The target is a VapC family toxin from a type II toxin-antitoxin system of a Solirubrobacterales bacterium: MLCFDSSALIKCYREEEHSPWVREVMEGDPDWCGSALLATEGPIALASSVPEVDALQVADARISRDLGFFFLVAVDADCLFRAVDIGRDFRLRTLDAIHLAAARILPSECSFLTFDDRQREAAESLGLKVIAPPV

The starting binder is a nanobody (VHH) of 118 residues: EVQLQESGGGLVQAGGSLRLSCAASGSLFFLKNMGWYRQAPGKQREVVAVIAFLGFTEYVDSVKGRFTISRDNAKNTVYLQMNSLKPEDTAVYYCNVNKSPHRPDDEWGKGTLVTVSS

Predicted structure:
Amino acid sequence: MLCFDSSALIKCYREEEHSPWVREVMEGDPDWCGSALLATEGPIALASSVPEVDALQVADARISRDLGFFFLVAVDADCLFRAVDIGRDFRLRTLDAIHLAAARILPSECSFLTFDDRQREAAESLGLKVIAPPV
Amino acid sequence: EVQLQESGGGLVQAGGSLRLSCAASGSLFFLKNMGWYRQAPGKQREVVAVIAFLGFTEYVDSVKGRFTISRDNAKNTVYLQMNSLKPEDTAVYYCNVNKSPHRPDDEWGKGTLVTVSS
């Protein structure tokens, strides 16, 4: 299973550094997953970085369809309590801790895709496989 | 886990209308992509319409302009409004979560039969 944080996911819907690599990683593992936060953070991030109305509408349609294929972990009380411990132990921002909590709730082994060094270090300490772009 | 039940099928004259309903249960229904599918006798099951969680819709060409997929998240229900029905629309109609094309859902409900007479 391939688990996303929001910054990694957004690269599929706007062109930036590593966008082709992220798409290739997604094609290599069709079992996509993550926190239900992706459904909020993704569209918000696209709106602030895709200024043309027609291009934004296309990006919104693509991310909306793709997210419906995800196994999304609810941000419920169990997820939030796990995120408290993770955020305190690794000194993470709240949203970063929630993404990791969701990855730990998943029923099987997953690879965590992130571009954030602090999140990567926390994920490794939690025993998650991490996929990061080549340097 | 989402549990689904189709209803609203029946016998209708060509040019008539029907509204199919899909009652859903389970967490995060409002984030699921939902779809209507159909299987005519001797044919493979095909996608008819899909609705994404932000409300974007897609239709197979043969029904575009005649069918409308919609959802009511307060009632956990997906609808298919079928207008200008043709005999070619005769099929068993199924509702399901529109999952990844690489992990097709193997579980299908009983569906609801739509018969369109000349």
């Amino acid at each position: 299973m391939l688990c996303f944080d929001s910054s990694a996911l957004i690269k599929c819907y706007r062109e930036e550094e590593h966008s082709p690599w992220v798409r290739e990683v997604m094609e290599g593992d069709p079992d996509w997953c993550g926190s239900a936060l992706l459904a909020t953070e993704g569209p918000i991030a696209l709106a602030s970085s895709v200024p043309e109305v027609d291009a934004l509408q296309v990006a919104d349609a693509r991310i909306s369809r793709d997210l419906g294929f995800f196994f999304l972990v609810a941000v419920d009380a169990d997820c939030l309590f796990r995120a408290v411990d993770i955020g305190r132990d690794f000194r993470l921002r709240t949203l970063d801790a929630i993404h990791l909590a969701a990855a730990r709730i998943l029923p099987s082994e997953c690879s965590f895709l992130t571009f954030d060094d602090r999140q990567r270090e926390a994920a490794e300490s939690l025993g998650l496989k991490v996929i990061a772009p080549p340097v | 886990e989402v549990q689904l039940q189709e209803s609203g099928g029946g016998l209708v004259q060509a040019g008539g209308s029907l509204r199919l309903s899909c009652a859903a249960s389970g967490s995060l229904f409002f984030l699921k992509n939902m779809g209507w599918y159909r299987q005519a006798p001797g044919k493979q099951r095909e996608v008819v319409a899909v609705i994404a969680f932000l409300g974007f819709t897609e239709y197979v060409d043969s029904v575009k302009g005649r069918f409308t997929i919609s959802r009511d998240n307060a009632k956990n229900t997906v609808y298919l409004q079928m207008n200008s029905l043709k005999p070619e629309d005769t099929a068993v109609y199924y509702c399901n979560v529109n999952k990844s094309p690489h992990r097709p859902d193997d579980e299908w409900g009983k569906g609801t039969l739509v018969t369109v007479s000349s």

The site centres on a helical stretch of the target from Asp60 to Phe69. It offers small side chains at Ala61 and Ser64, a positive charge at Arg65 and nonpolar surface at Leu67 and Phe69, with Ala39, Leu72 and Ala74 nearby. In the starting design, the binder's CDR1 reaches Leu72 and Ala74, CDR2 lies around Ser64, and CDR3 meets Phe69, Pro30 and Asp31.

Residues are numbered sequentially along each chain, not by an antibody scheme. All structures and binding effects described here are predictions, and none has been measured.

The first mutant carries N98E in CDR3, and its predicted affinity is much higher than that of the starting design. The binder's Asn98 only grazes target Gly68 and Phe69, whereas Glu98 forms a salt bridge with Arg65 and rests against Phe69. The longer, negatively charged side chain probably supplies both the reach and the charge to pair with the arginine. N98E is carried forward.

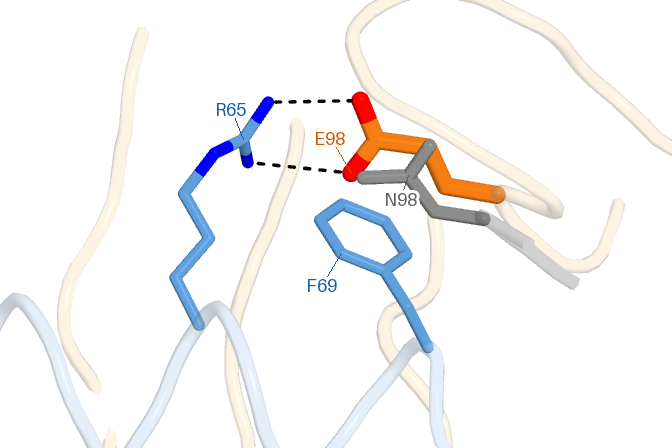
N98E is shown beside target Arg65 and Phe69, with the old side chain in gray, the new one in orange and the target's residues in blue. These views use one predicted model apiece and draw its polar contacts as dashes; only those that persist from model to model count as bonds in the text.

With E98G at the same position, the modelled interface deteriorates sharply. Glycine has no side chain to pair with target Arg65 and hardly reaches Phe69. Elsewhere in the loop, binder Ser100 replaces Pro101 against Phe69, and His102 meets target Pro30. These shifts apparently cannot make up for the lost salt bridge, and Glu98 stays.

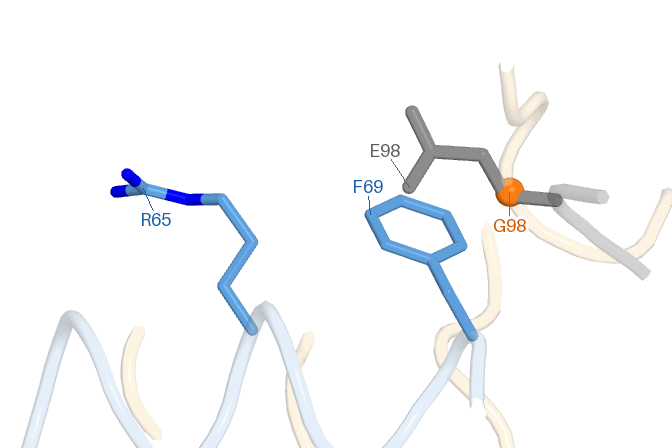
E98G is shown with target Arg65 and Phe69.

Combining L28V and N33Q in CDR1 with F53Y and F56Y in CDR2 has a strongly negative predicted effect. In the best design so far, binder Leu28 contacts target Leu72 and Ala74, Asn33 hydrogen-bonds to the backbone of target Arg65, and the two phenylalanines lie against the surface around Ser64. The mutant cannot be placed reliably on the target, so its contacts are unknown and no single mutation can be blamed. The set is dropped.

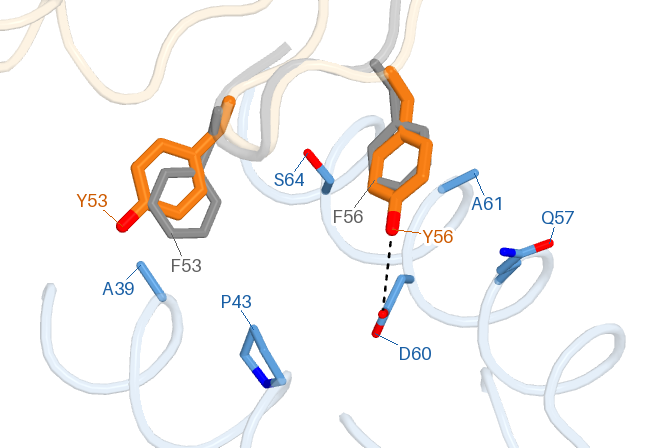
F56Y and F53Y are shown among target Ala39, Pro43, Gln57, Asp60, Ala61 and Ser64.

L54R, in CDR2, is predicted to destabilize the complex. The binder's Leu54 sits against target Pro43 and Ser64, and its backbone hydrogen-bonds to Ser64. Arginine keeps the Pro43 contact and adds a salt bridge with target Asp60, but both it and the neighbouring Phe53 lack the earlier backbone bonds to Ser64. A new charge pair may not repay the disturbance of a loop's existing fit, and Leu54 is retained.

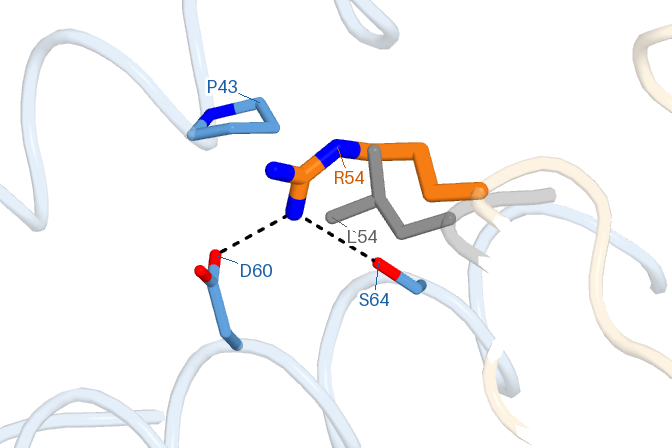
L54R is shown with target Pro43, Asp60 and Ser64.

L54N gives a much lower predicted affinity than the best design so far. No dependable bound arrangement emerges, so new contacts cannot be read. One inference fits both substitutions: this position favors nonpolar bulk beside target Pro43, which the long stem of arginine partly supplies and the short, polar asparagine does not. Leucine stays.

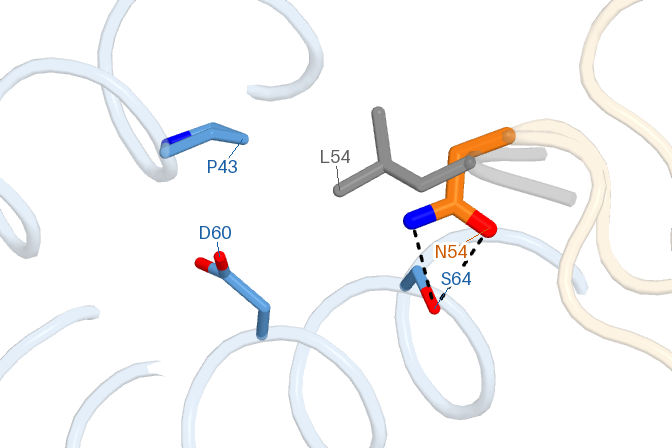
L54N is shown near target Pro43, Asp60 and Ser64.

For F56L, also in CDR2, the predicted effect is negative. The ring of binder Phe56 spans target Asp60, Ala61 and Ser64, while leucine reaches only Ala61. Binder Asn33 also loses its close packing against Arg65. A broad aromatic face seems to cover this side of the helix better than a smaller branched group, and the mutation is discarded.

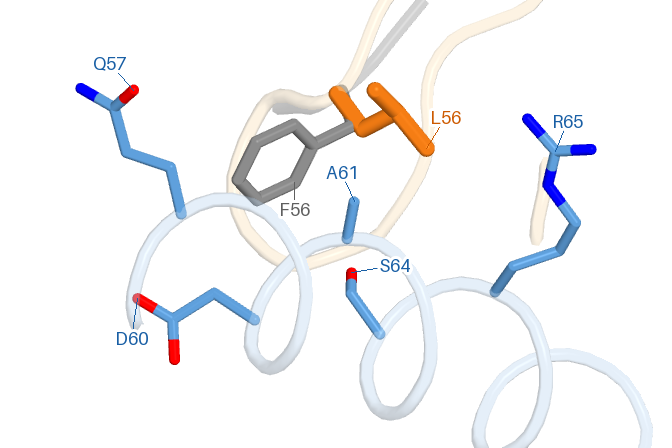
F56L is shown with target Gln57, Asp60, Ala61, Ser64 and Arg65.

The CDR3 mutation S100G lowers predicted affinity. Serine and glycine both make only glancing contact with target Phe69. The mutant even gains a contact from binder Leu54 to target Asp60 and a salt bridge from binder Arg103 to target Asp31, so the contacts do not explain the result. Glycine may make the loop too flexible. Ser100 is kept.

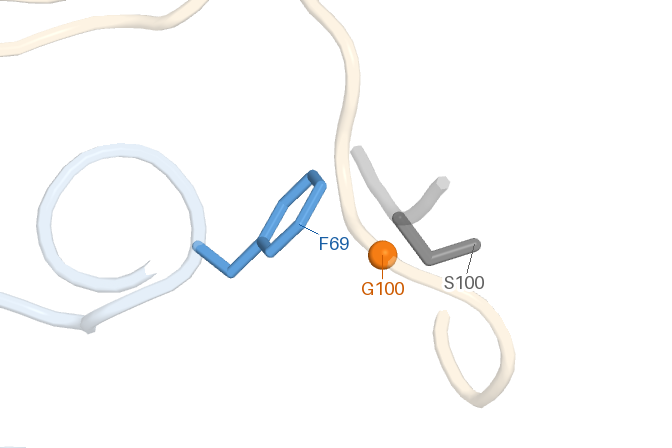
S100G is shown beside target Phe69.

When L31A, F53P, E58A and K99T are made together across the three loops, the modelled interface deteriorates greatly. Binder Leu31 rests on target Ala39 and Leu72, which alanine only brushes. Proline at 53 gives up the ring's contacts with target Ala39 and Ser64, along with the backbone hydrogen bond to Ser64. Alanine at 58 removes a salt bridge with target Arg65, while position 99 remains at the fringe of Phe69. Several of these losses could matter, but their effects cannot be separated, and none of the mutations is kept.

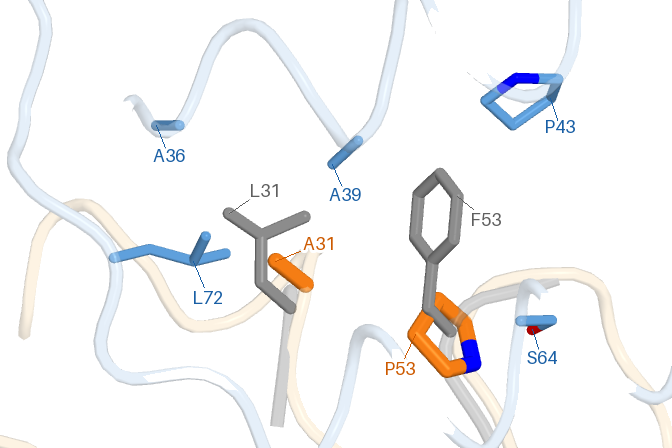
L31A and F53P are shown with target Ala36, Ala39, Pro43, Ser64 and Leu72.

F56Y on its own is predicted to stabilize the complex. The binder's ring keeps its contact with target Ala61 and trades Asp60 and Ser64 for Arg65, to which the tyrosine also hydrogen-bonds. The rest of CDR2 adjusts: Ala52, Phe53 and Leu54 gain contacts with target Arg65, Leu67 and Asp60, respectively, although Phe53 loses its backbone bond to Ser64 and Leu54 no longer leans on that serine. Tyrosine plausibly helps by preserving the aromatic face while adding a polar group. Its earlier appearance in a discarded combination shows how little a group says about each member. The best design so far now carries F56Y and N98E.

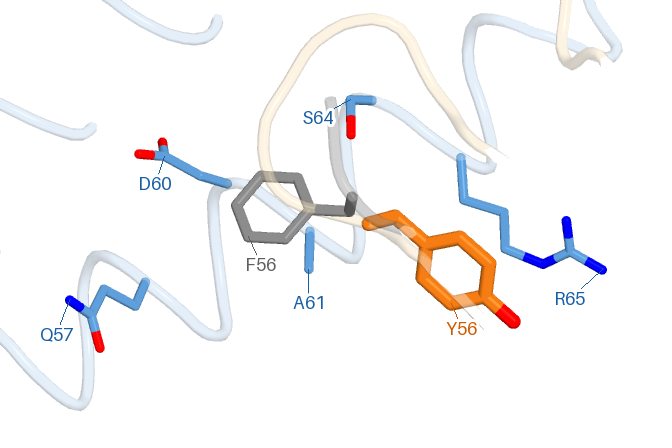
F56Y is shown with target Gln57, Asp60, Ala61, Ser64 and Arg65.

K99R, in CDR3, has a large negative predicted effect. Both side chains are positively charged, and neither does more than skim target Phe69. The visible loss lies in another loop, where binder Tyr56 no longer hydrogen-bonds to target Arg65. This suggests an indirect effect, since the local contacts do not account for so large a change. The best design so far is unchanged.

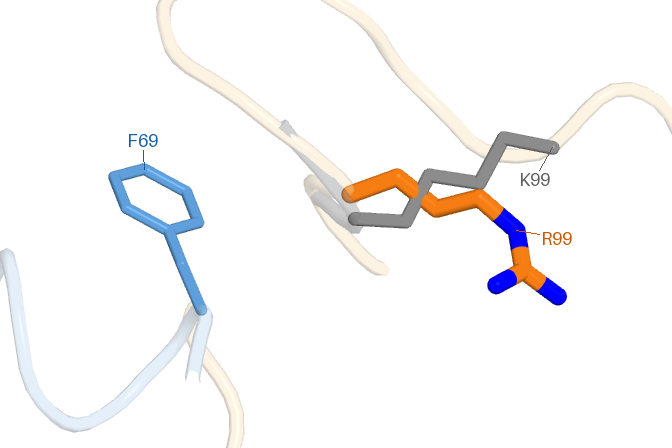
K99R is shown beside target Phe69.

With F53Y alone, predicted affinity is about the same. Tyrosine at this CDR2 position preserves the ring's contacts with target Ala39, Ser64 and Leu67, adds a hydrogen bond to the backbone of Ala39 and loses touch with Pro43. Gain and loss may cancel, particularly as a hydroxyl must shed water to form a bond at an interface. The mutant is not adopted.

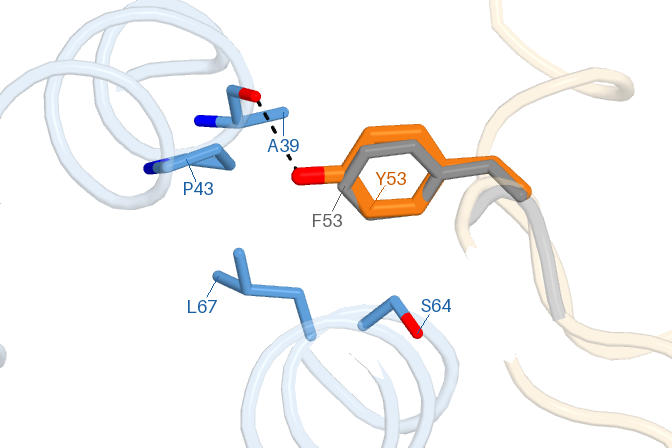
F53Y is shown with target Ala39, Pro43, Ser64 and Leu67.

The CDR1 mutation L28F is predicted to destabilize the complex substantially. Phenylalanine retains the leucine's contacts with target Ala36, Leu72 and Ala74 and adds Val73. In CDR2, however, binder Ala52 and Tyr56 lose contact with target Arg65, including the tyrosine's hydrogen bond, while Leu54 picks up Ser64 and Tyr56 picks up Asp60. The larger ring may shift how the whole binder sits, and this mutant is set aside.

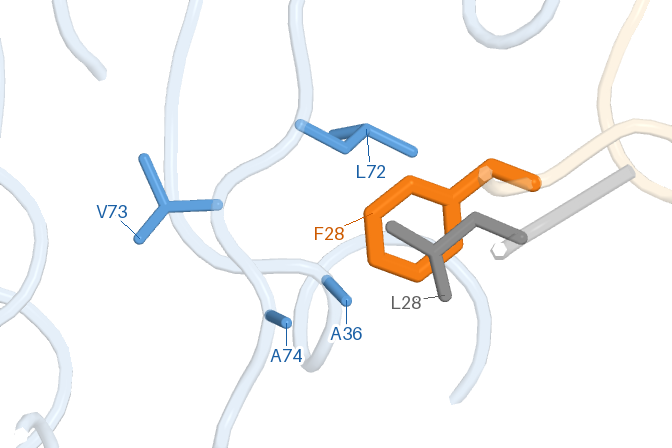
L28F is shown with target Ala36, Leu72, Val73 and Ala74.

A mutant with S27N and N33S in CDR1 and E98D and S100A in CDR3 has far lower predicted affinity, and its position on the target is uncertain. Before the change, binder Ser27 and Ser100 make little or no contact, whereas Asn33 and Glu98 both engage target Arg65 and Phe69. Shortening those two side chains could leave Arg65 out of reach, although neither change is tested alone. None of the four is carried forward.

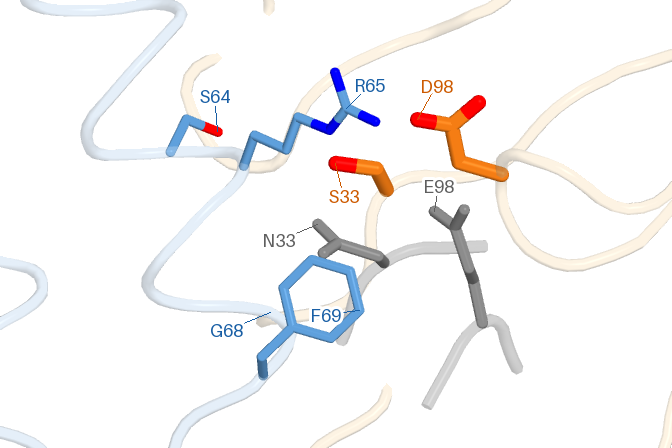
N33S and E98D are shown with target Ser64, Arg65, Gly68 and Phe69.

The predicted effect of K32Y, F53N, E98D and S100G together is strongly negative. Again there is no trustworthy model of the complex. The mutations put a ring at binder position 32, where lysine only grazes target Gly68, remove the ring that covers target Ala39, Pro43, Ser64 and Leu67, and shorten the acid that pairs with Arg65. S100G was unfavorable alone in an earlier design, but each mutation's share here is unknown. The combination is dropped.

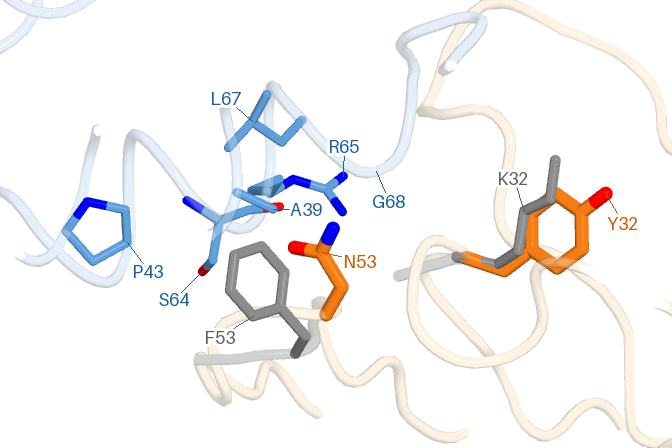
F53N and K32Y are shown with the mutant laid onto the earlier design's pose, near target Ala39, Pro43, Ser64, Arg65, Leu67 and Gly68.

With L28F, L31I, F53Y and K99R together, the modelled interface improves over the best design so far. Binder Phe28 covers target Ala36, Leu72 and Ala74, as leucine did. Ile31 keeps the contacts with target Ala39 and Leu72 and adds Leu67. Tyr53 leaves target Pro43 but hydrogen-bonds to the backbone of Ala39 and, through its own backbone, to Ser64. Arg99 stays at the edge of target Phe69.

Elsewhere, binder Tyr56 gains contact with target Asp60 and Ser64, and Glu58 regains its salt bridge with Arg65. Binder Asn33 loses target Gly68 and Phe69, and Ala52 loses Ser64. Taken singly, L28F and K99R are strongly unfavorable and F53Y is neutral, so the mutations appear to depend on one another. Ile31 might help the larger ring fit, but L31I is never tested alone and cannot be given the credit. All four are kept.

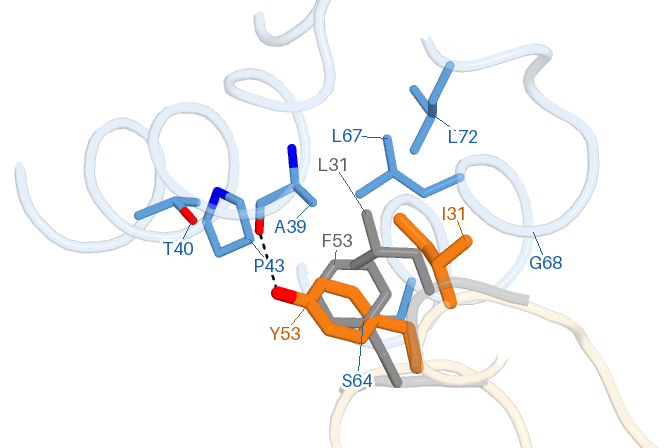
F53Y and L31I are shown with target Ala39, Thr40, Pro43, Ser64, Leu67, Gly68 and Leu72.

This mutant is the best design overall: EVQLQESGGGLVQAGGSLRLSCAASGSFFFIKNMGWYRQAPGKQREVVAVIAYLGYTEYVDSVKGRFTISRDNAKNTVYLQMNSLKPEDTAVYYCNVERSPHRPDDEWGKGTLVTVSS

It differs from the starting nanobody by L28F, L31I, F53Y, F56Y, N98E and K99R. Its predicted affinity is much higher than at the start, and its interface is modelled with confidence.

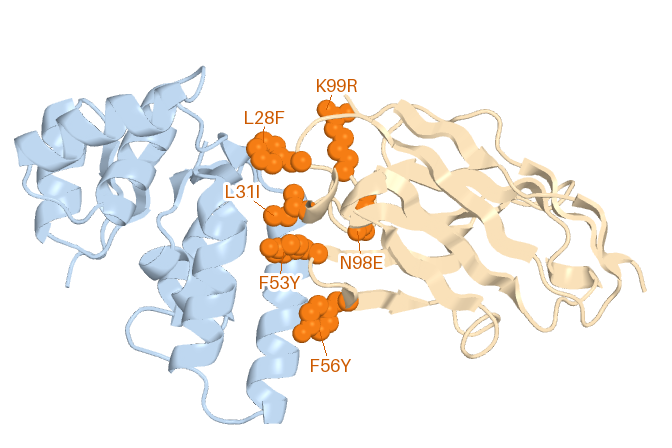
The whole final complex is shown with the target in pale blue, the binder in pale orange and the side chains that differ from the start as orange spheres.

Against this target, the predictions favor a binder that surrounds Arg65, with glutamates at binder positions 98 and 58 pairing with its charge and Asn33 bonding to its backbone. Glu98 has the clearest support, since the other two are changed only in combinations. Along the helix, they favor an aromatic ring at binder position 56, preferably tyrosine, although its hydrogen bond to Arg65 does not persist in the final model. They also favor leucine at 54 against target Pro43, and either phenylalanine or tyrosine at 53 over Ala39, Ser64 and Leu67. Nonpolar side chains at binder positions 28 and 31 cover the patch around target Leu72, while binder Pro101 and Glu98 rest on Phe69.

The predictions disfavor glycine at binder positions 98 and 100, arginine or asparagine at 54, and leucine in place of the ring at 56. Phe28 and Arg99 are favored only in the combination that includes Ile31 and Tyr53, and each is expected to weaken binding when introduced alone.